The starting design is a 63-residue minibinder that lays two helices and their connecting loop against an archaeal PUA domain-containing protein. All structures and effects on binding described here are computed, and none has been tested experimentally.

Target sequence: MSNSPDHLRKIRSIADYQLRRGAGEALFPKGVTVDLSPTTKRIRFISLNGELLATLKPTNSLFALTLAGASRLLKEFKPVTLRVIINKDVEEVIRHGNNVFSKHVISADNEIRPLDEVLVVNSGDTLLAVGRAILTGEEMLAFKRGIAVKIRRGVDGGNHE

Starting binder: MSKELKKKLRRSLEYFIERVEFVYKNFPGDEEIASQLLKFTLETFIRRLKRILELLEEEEEEQ

Structure prediction before any mutation:
Amino acid sequence: MSNSPDHLRKIRSIADYQLRRGAGEALFPKGVTVDLSPTTKRIRFISLNGELLATLKPTNSLFALTLAGASRLLKEFKPVTLRVIINKDVEEVIRHGNNVFSKHVISADNEIRPLDEVLVVNSGDTLLAVGRAILTGEEMLAFKRGIAVKIRRGVDGGNHE
Amino acid sequence: MSKELKKKLRRSLEYFIERVEFVYKNFPGDEEIASQLLKFTLETFIRRLKRILELLEEEEEEQ
Repeated sequence: MSNSPDHLRKIRSIADYQLRRGAGEALFPKGVTVDLSPTTKRIRFISLNGELLATLKPTNSLFALTLAGASRLLKEFKPVTLRVIINKDVEEVIRHGNNVFSKHVISADNEIRPLDEVLVVNSGDTLLAVGRAILTGEEMLAFKRGIAVKIRRGVDGGNHE
Repeated sequence: MSKELKKKLRRSLEYFIERVEFVYKNFPGDEEIASQLLKFTLETFIRRLKRILELLEEEEEEQ
């Protein structure tokens, strides 16, 4: 068990690097629990009140977000930051974890880059899924074919890692 | 080189400098984390430069 203030500083710094300045405090408030790998002692899981927010990938020191973690970022950052906004016609399938294709995207944060963690939302800014960008935000709007986001988790199920 | 392509290059250079400086400042003594984040920064930068070189070649062929 680790209760170190140094761990909180580290995970917040990684989040600010990976996502946006301010993401660390939004994603990881005081009171998070940091679980270490028992073998390597590396930071592994970050939870709040028993709910997993993010995992730290040992191969690259980048976070993979849960829906709970994504929801915290949704609340902190205003549209369109970190968002990929999809049309209503595909909302149901995205909620079940199907990947987002470029033709589905009606708006996106232009600062999104490949491999970024992104918040997939409807036009009302309701979270539908979390995943990893394949295209830039600009490419998502410009291309008519191809996968824009590989979904990790839809709000109604599905896990595409 | 077009004005738009010069902008893309400037943004890529600024990204690289800013991210390298962030890692050095925020992870002193965390060599493994710093190394992995610097590797990711470098890989991202190389992808951007390759894309810029492709666009530059396309502009040269449009004469």

Binder R19, F22, V23, L37, F40 and T41 gather around target Y17, while binder F27 and I33 cover target I14. Salt bridges lie around this patch. Each design mutates the incumbent, the best binder so far, and is compared with it.

The first design is R19K+L37K+T41V. All three original residues hydrogen-bond to target Y17, and L37 also rests against target S61. The predicted consequence is a large loss of binding, and no reliable complex emerges. Burying a lysine or removing hydrogen-bonding groups could each be costly, but the effects cannot be separated.

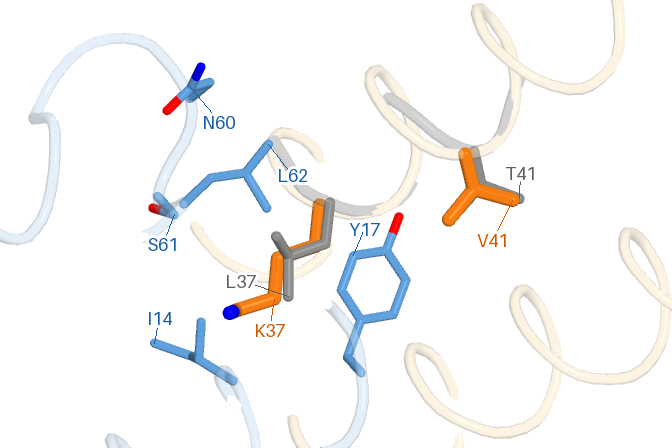
L37K+T41V, laid onto the earlier pose near target I14, Y17 and N60–L62, with old side chains gray, new ones orange and target residues blue. Each close-up shows one of several predicted models, with close polar atoms joined by dashes; the text goes by what most predictions agree on, which may be fewer bonds.

T41A alone removes the threonine side chain at that hydrogen bond to target Y17. The binder is predicted to outperform the incumbent, and the mutation is kept. A41 only grazes Y17, and binder R11 comes near the like charge of target R113. These contacts do not explain the gain, although alanine may stabilize the helix or leave the tyrosine more room.

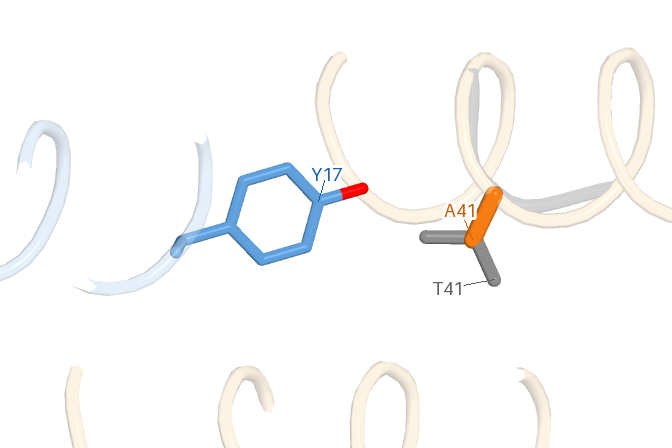
T41A beside target Y17.

K8H replaces a lysine that forms a salt bridge with target E138. Modelled binding is essentially unchanged, and K8 stays. The histidine scarcely reaches E138, suggesting that this peripheral charge pair contributes little.

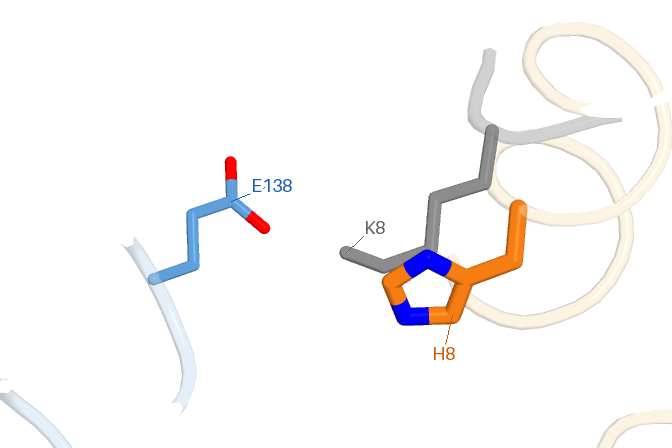
K8H beside target E138.

F27I+L37F alters the loop phenylalanine lying on target S13 and I14, and the leucine now touching target Y17, S61 and L62. The expected result is a large loss, with no dependable binding arrangement. Isoleucine may cover too little of the target helix, or phenylalanine may crowd the leucine's site.

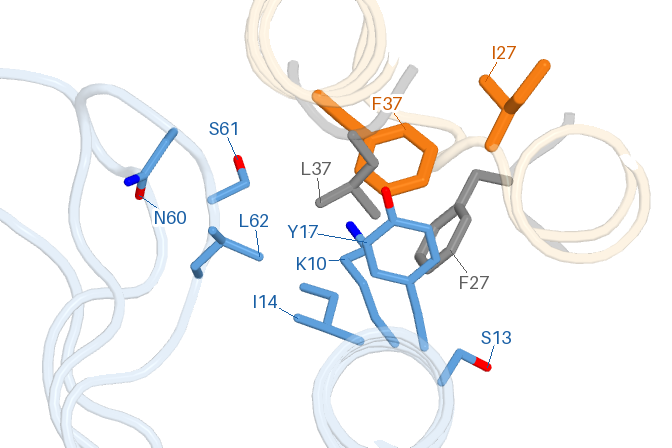
F27I+L37F, laid onto the earlier pose near target K10, S13, I14, Y17 and N60–L62.

F27I+E32R+L37F repeats that pair and reverses the charge of the glutamate paired with target R42. This binder is predicted to underperform the incumbent by far, and its placement is again uncertain. Facing arginines should repel, but the other two mutations already do this badly without E32R.

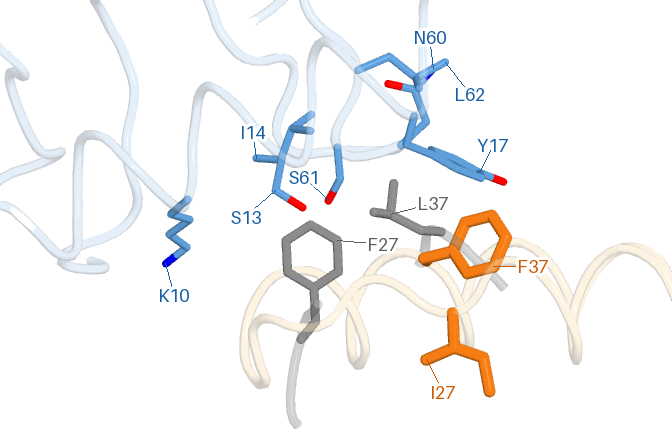
F27I+L37F near target K10, S13, I14, Y17 and N60–L62.

L37M changes only the leucine among target Y17, S61 and L62. Computed binding is severely impaired, and the complex cannot be modelled with confidence. Since methionine is also hydrophobic and similar in size, the site appears to require leucine's particular shape.

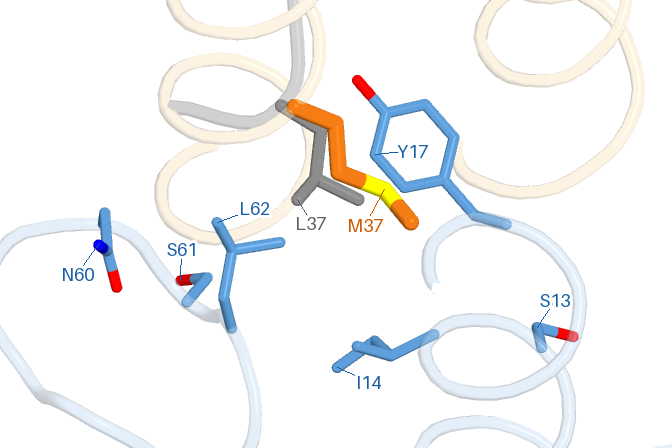
L37M, laid onto the earlier pose near target S13, I14, Y17 and N60–L62.

Y15F+E61A removes the hydroxyl from a ring resting on target R113 and shortens a glutamate with no persistent target contact. The prediction is a gain, and both mutations are carried forward. F15 still rests on R113, and A61 has no steady partner. Binder R19 recovers a hydrogen bond to the backbone of target Y17, binder R11 no longer nears R113, and binder D30 loses its salt bridge to target R9. Relief of repulsion may help, but neither mutation can be credited alone.

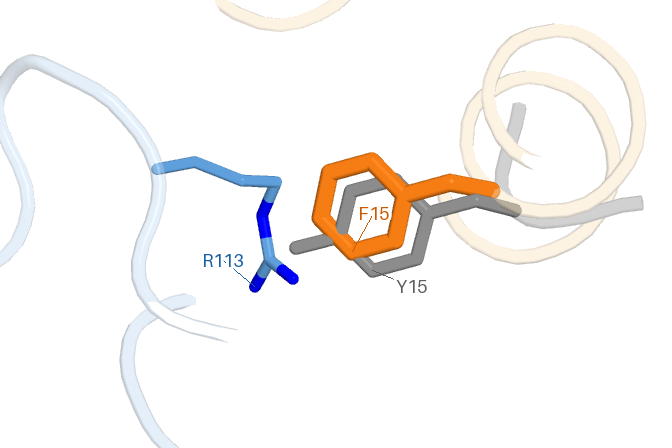
Y15F beside target R113.

F15R+E18D+L37I changes the ring on target R113, a glutamate that brushes target R21, and the leucine beside target Y17. The binder is expected to fall far short of the incumbent, and it has no well-defined position. Isoleucine branches closer to the backbone than leucine and may fit poorly, while R15 could repel R113.

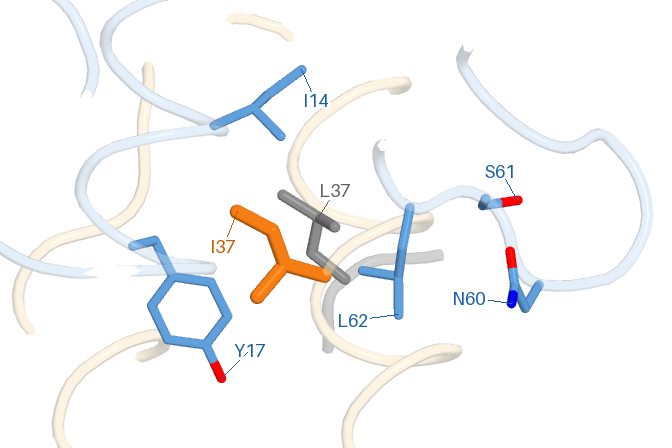
L37I near target I14, Y17 and N60–L62.

D30Q neutralizes the loop aspartate that lies against target K10 and forms a salt bridge with it. Predicted binding is greatly impaired. Glutamine still hydrogen-bonds to K10, so the negative charge probably matters, although aspartate may also help shape the loop.

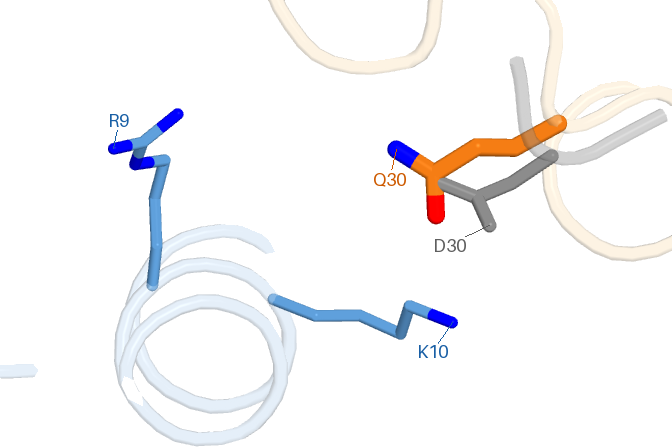
D30Q near target R9 and K10.

F22Y+T44K modifies a ring spread over target S13, D16, Y17 and R21, and a threonine just reaching target L115. The computed effect is a large loss. Y22 hydrogen-bonds to the S13 backbone but leaves D16 and R21, while K44 pairs with target D116. Binder F40 loses contact with Y17, and binder F15 with target R113. The new polar bonds seem to be a poor exchange for that packing.

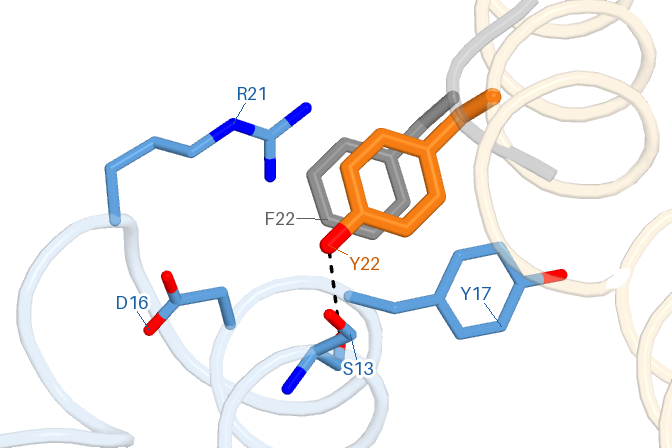
F22Y near target S13, D16, Y17 and R21.

F15Q+Q36N+R47I changes the ring on target R113, an arginine against target P114, and a glutamine that hydrogen-bonds to target S61 and the backbone of P58 and T59. The binder is predicted to outperform the incumbent and takes its place. Q15 keeps the R113 contact and hydrogen-bonds to both the side chain and backbone of target E111. The shorter N36 gives up the backbone bonds but still holds S61, and I47 covers target P114 and L115. Binder R19 also gains a salt bridge to target D116. Better matching of polar and nonpolar surfaces is a plausible reason, though the individual contributions are unknown.

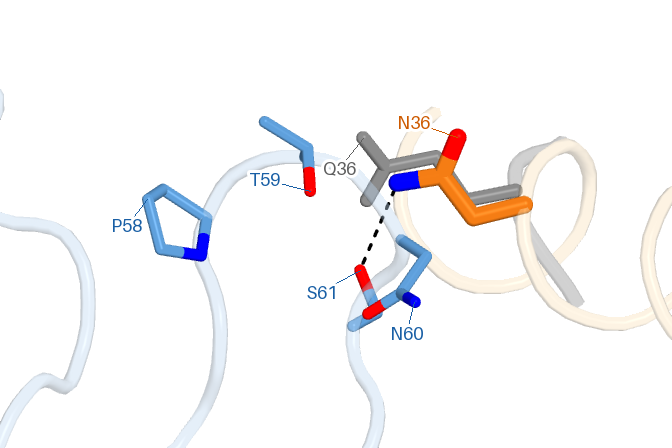
Q36N near target P58, T59, N60 and S61.

R51L replaces the arginine lying against target F143. Modelled binding is weaker. Leucine loses F143 and only skims target E139. Binder K8 switches from target E138 to E139, which binder R48 also engages, and binder R19 loses its bonds to the backbone of target Y17 and Q18. Arginine's reach to the aromatic ring may help hold the whole binder in position.

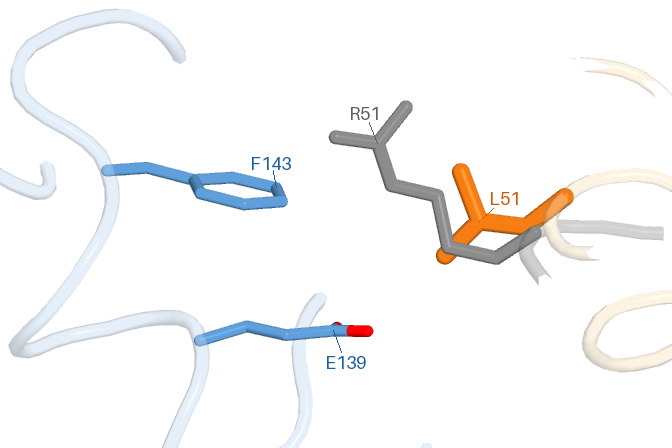
R51L near target E139 and F143.

E32G+N36E+R51P changes the residues that meet target R42, S61 and F143, respectively. The predicted loss is large, leaving no credible complex to inspect. Glycine and proline both tend to destabilize helices, and E36 brings a charge to a site occupied by a neutral amide, so several causes are possible.

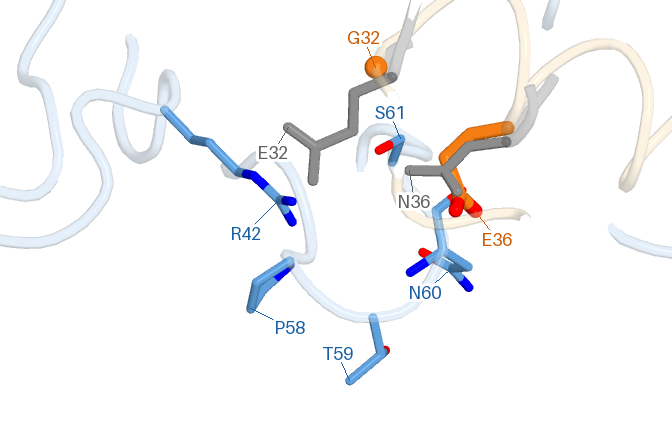
E32G+N36E near target R42 and P58–S61.

R11Y+E32G+R51Q replaces the salt-bridge partners of target E111 and R42, together with the arginine on target F143. The binder is computed to do far worse than the incumbent, and how it would dock is unresolved. Removing these charge pairs may compound the change at position 51.

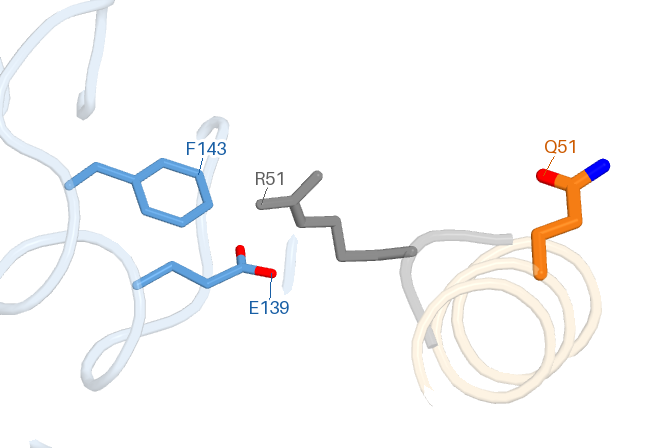
R51Q, laid onto the earlier pose near target E139 and F143.

R19W replaces an arginine that hydrogen-bonds to the backbone of target Y17 and Q18, pairs with target D116, and lies against Y17 and R113. Expected binding is severely impaired. Tryptophan keeps the packing and removes a like charge beside R113, but it makes none of the polar bonds. Binder A41 also loses a backbone hydrogen bond to Y17. Arginine's polar network thus seems to matter more than bulk.

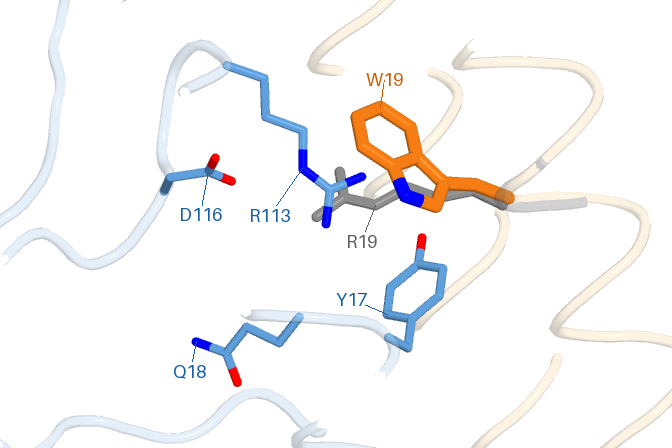
R19W near target Y17, Q18, R113 and D116.

R19T+R51I substitutes short, branched side chains for that same arginine and the one on target F143. The prediction is a large loss, with no trustworthy placement of the binder. Neither replacement is likely to reach the original partners, consistent with the single mutations at both positions.

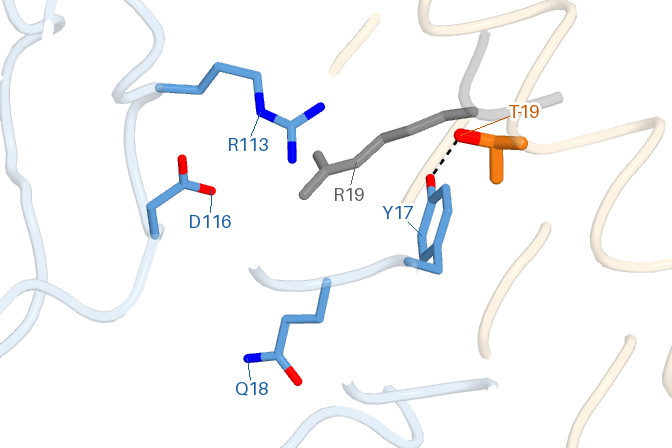
R19T near target Y17, Q18, R113 and D116.

The best design overall is the starting binder with Y15Q+Q36N+T41A+R47I+E61A, position 15 having passed through phenylalanine. Its interface is modelled with confidence, and it is predicted to bind far better than the start.

Final binder: MSKELKKKLRRSLEQFIERVEFVYKNFPGDEEIASNLLKFALETFIIRLKRILELLEEEEAEQ

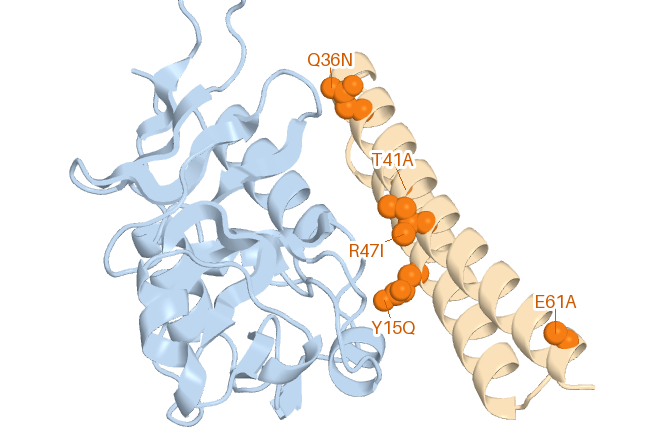
The final complex, with the target pale blue, the binder pale orange and side chains that differ from the start as orange spheres.

The predictions favor a closely fitted nonpolar patch around target Y17 and I14, supplied by binder F22, V23, F27, I33, L37 and F40, with a small alanine at 41. Leucine at 37 appears especially hard to replace. Single mutations also support arginine at 19 for the target backbone and D116, aspartate at 30 for target K10, and arginine at 51 for target F143. The salt bridge from binder K8 looks dispensable.

Grouped mutations give less direct support to glutamine at 15 facing target E111, asparagine at 36 beside target S61, isoleucine at 47 over target P114 and L115, and retention of the charges at binder R11 and E32. The models argue against reshaping the central patch, trading its packing for new polar bonds, replacing R19 or R51 with hydrophobic residues, and probably placing glycine or proline in the second helix.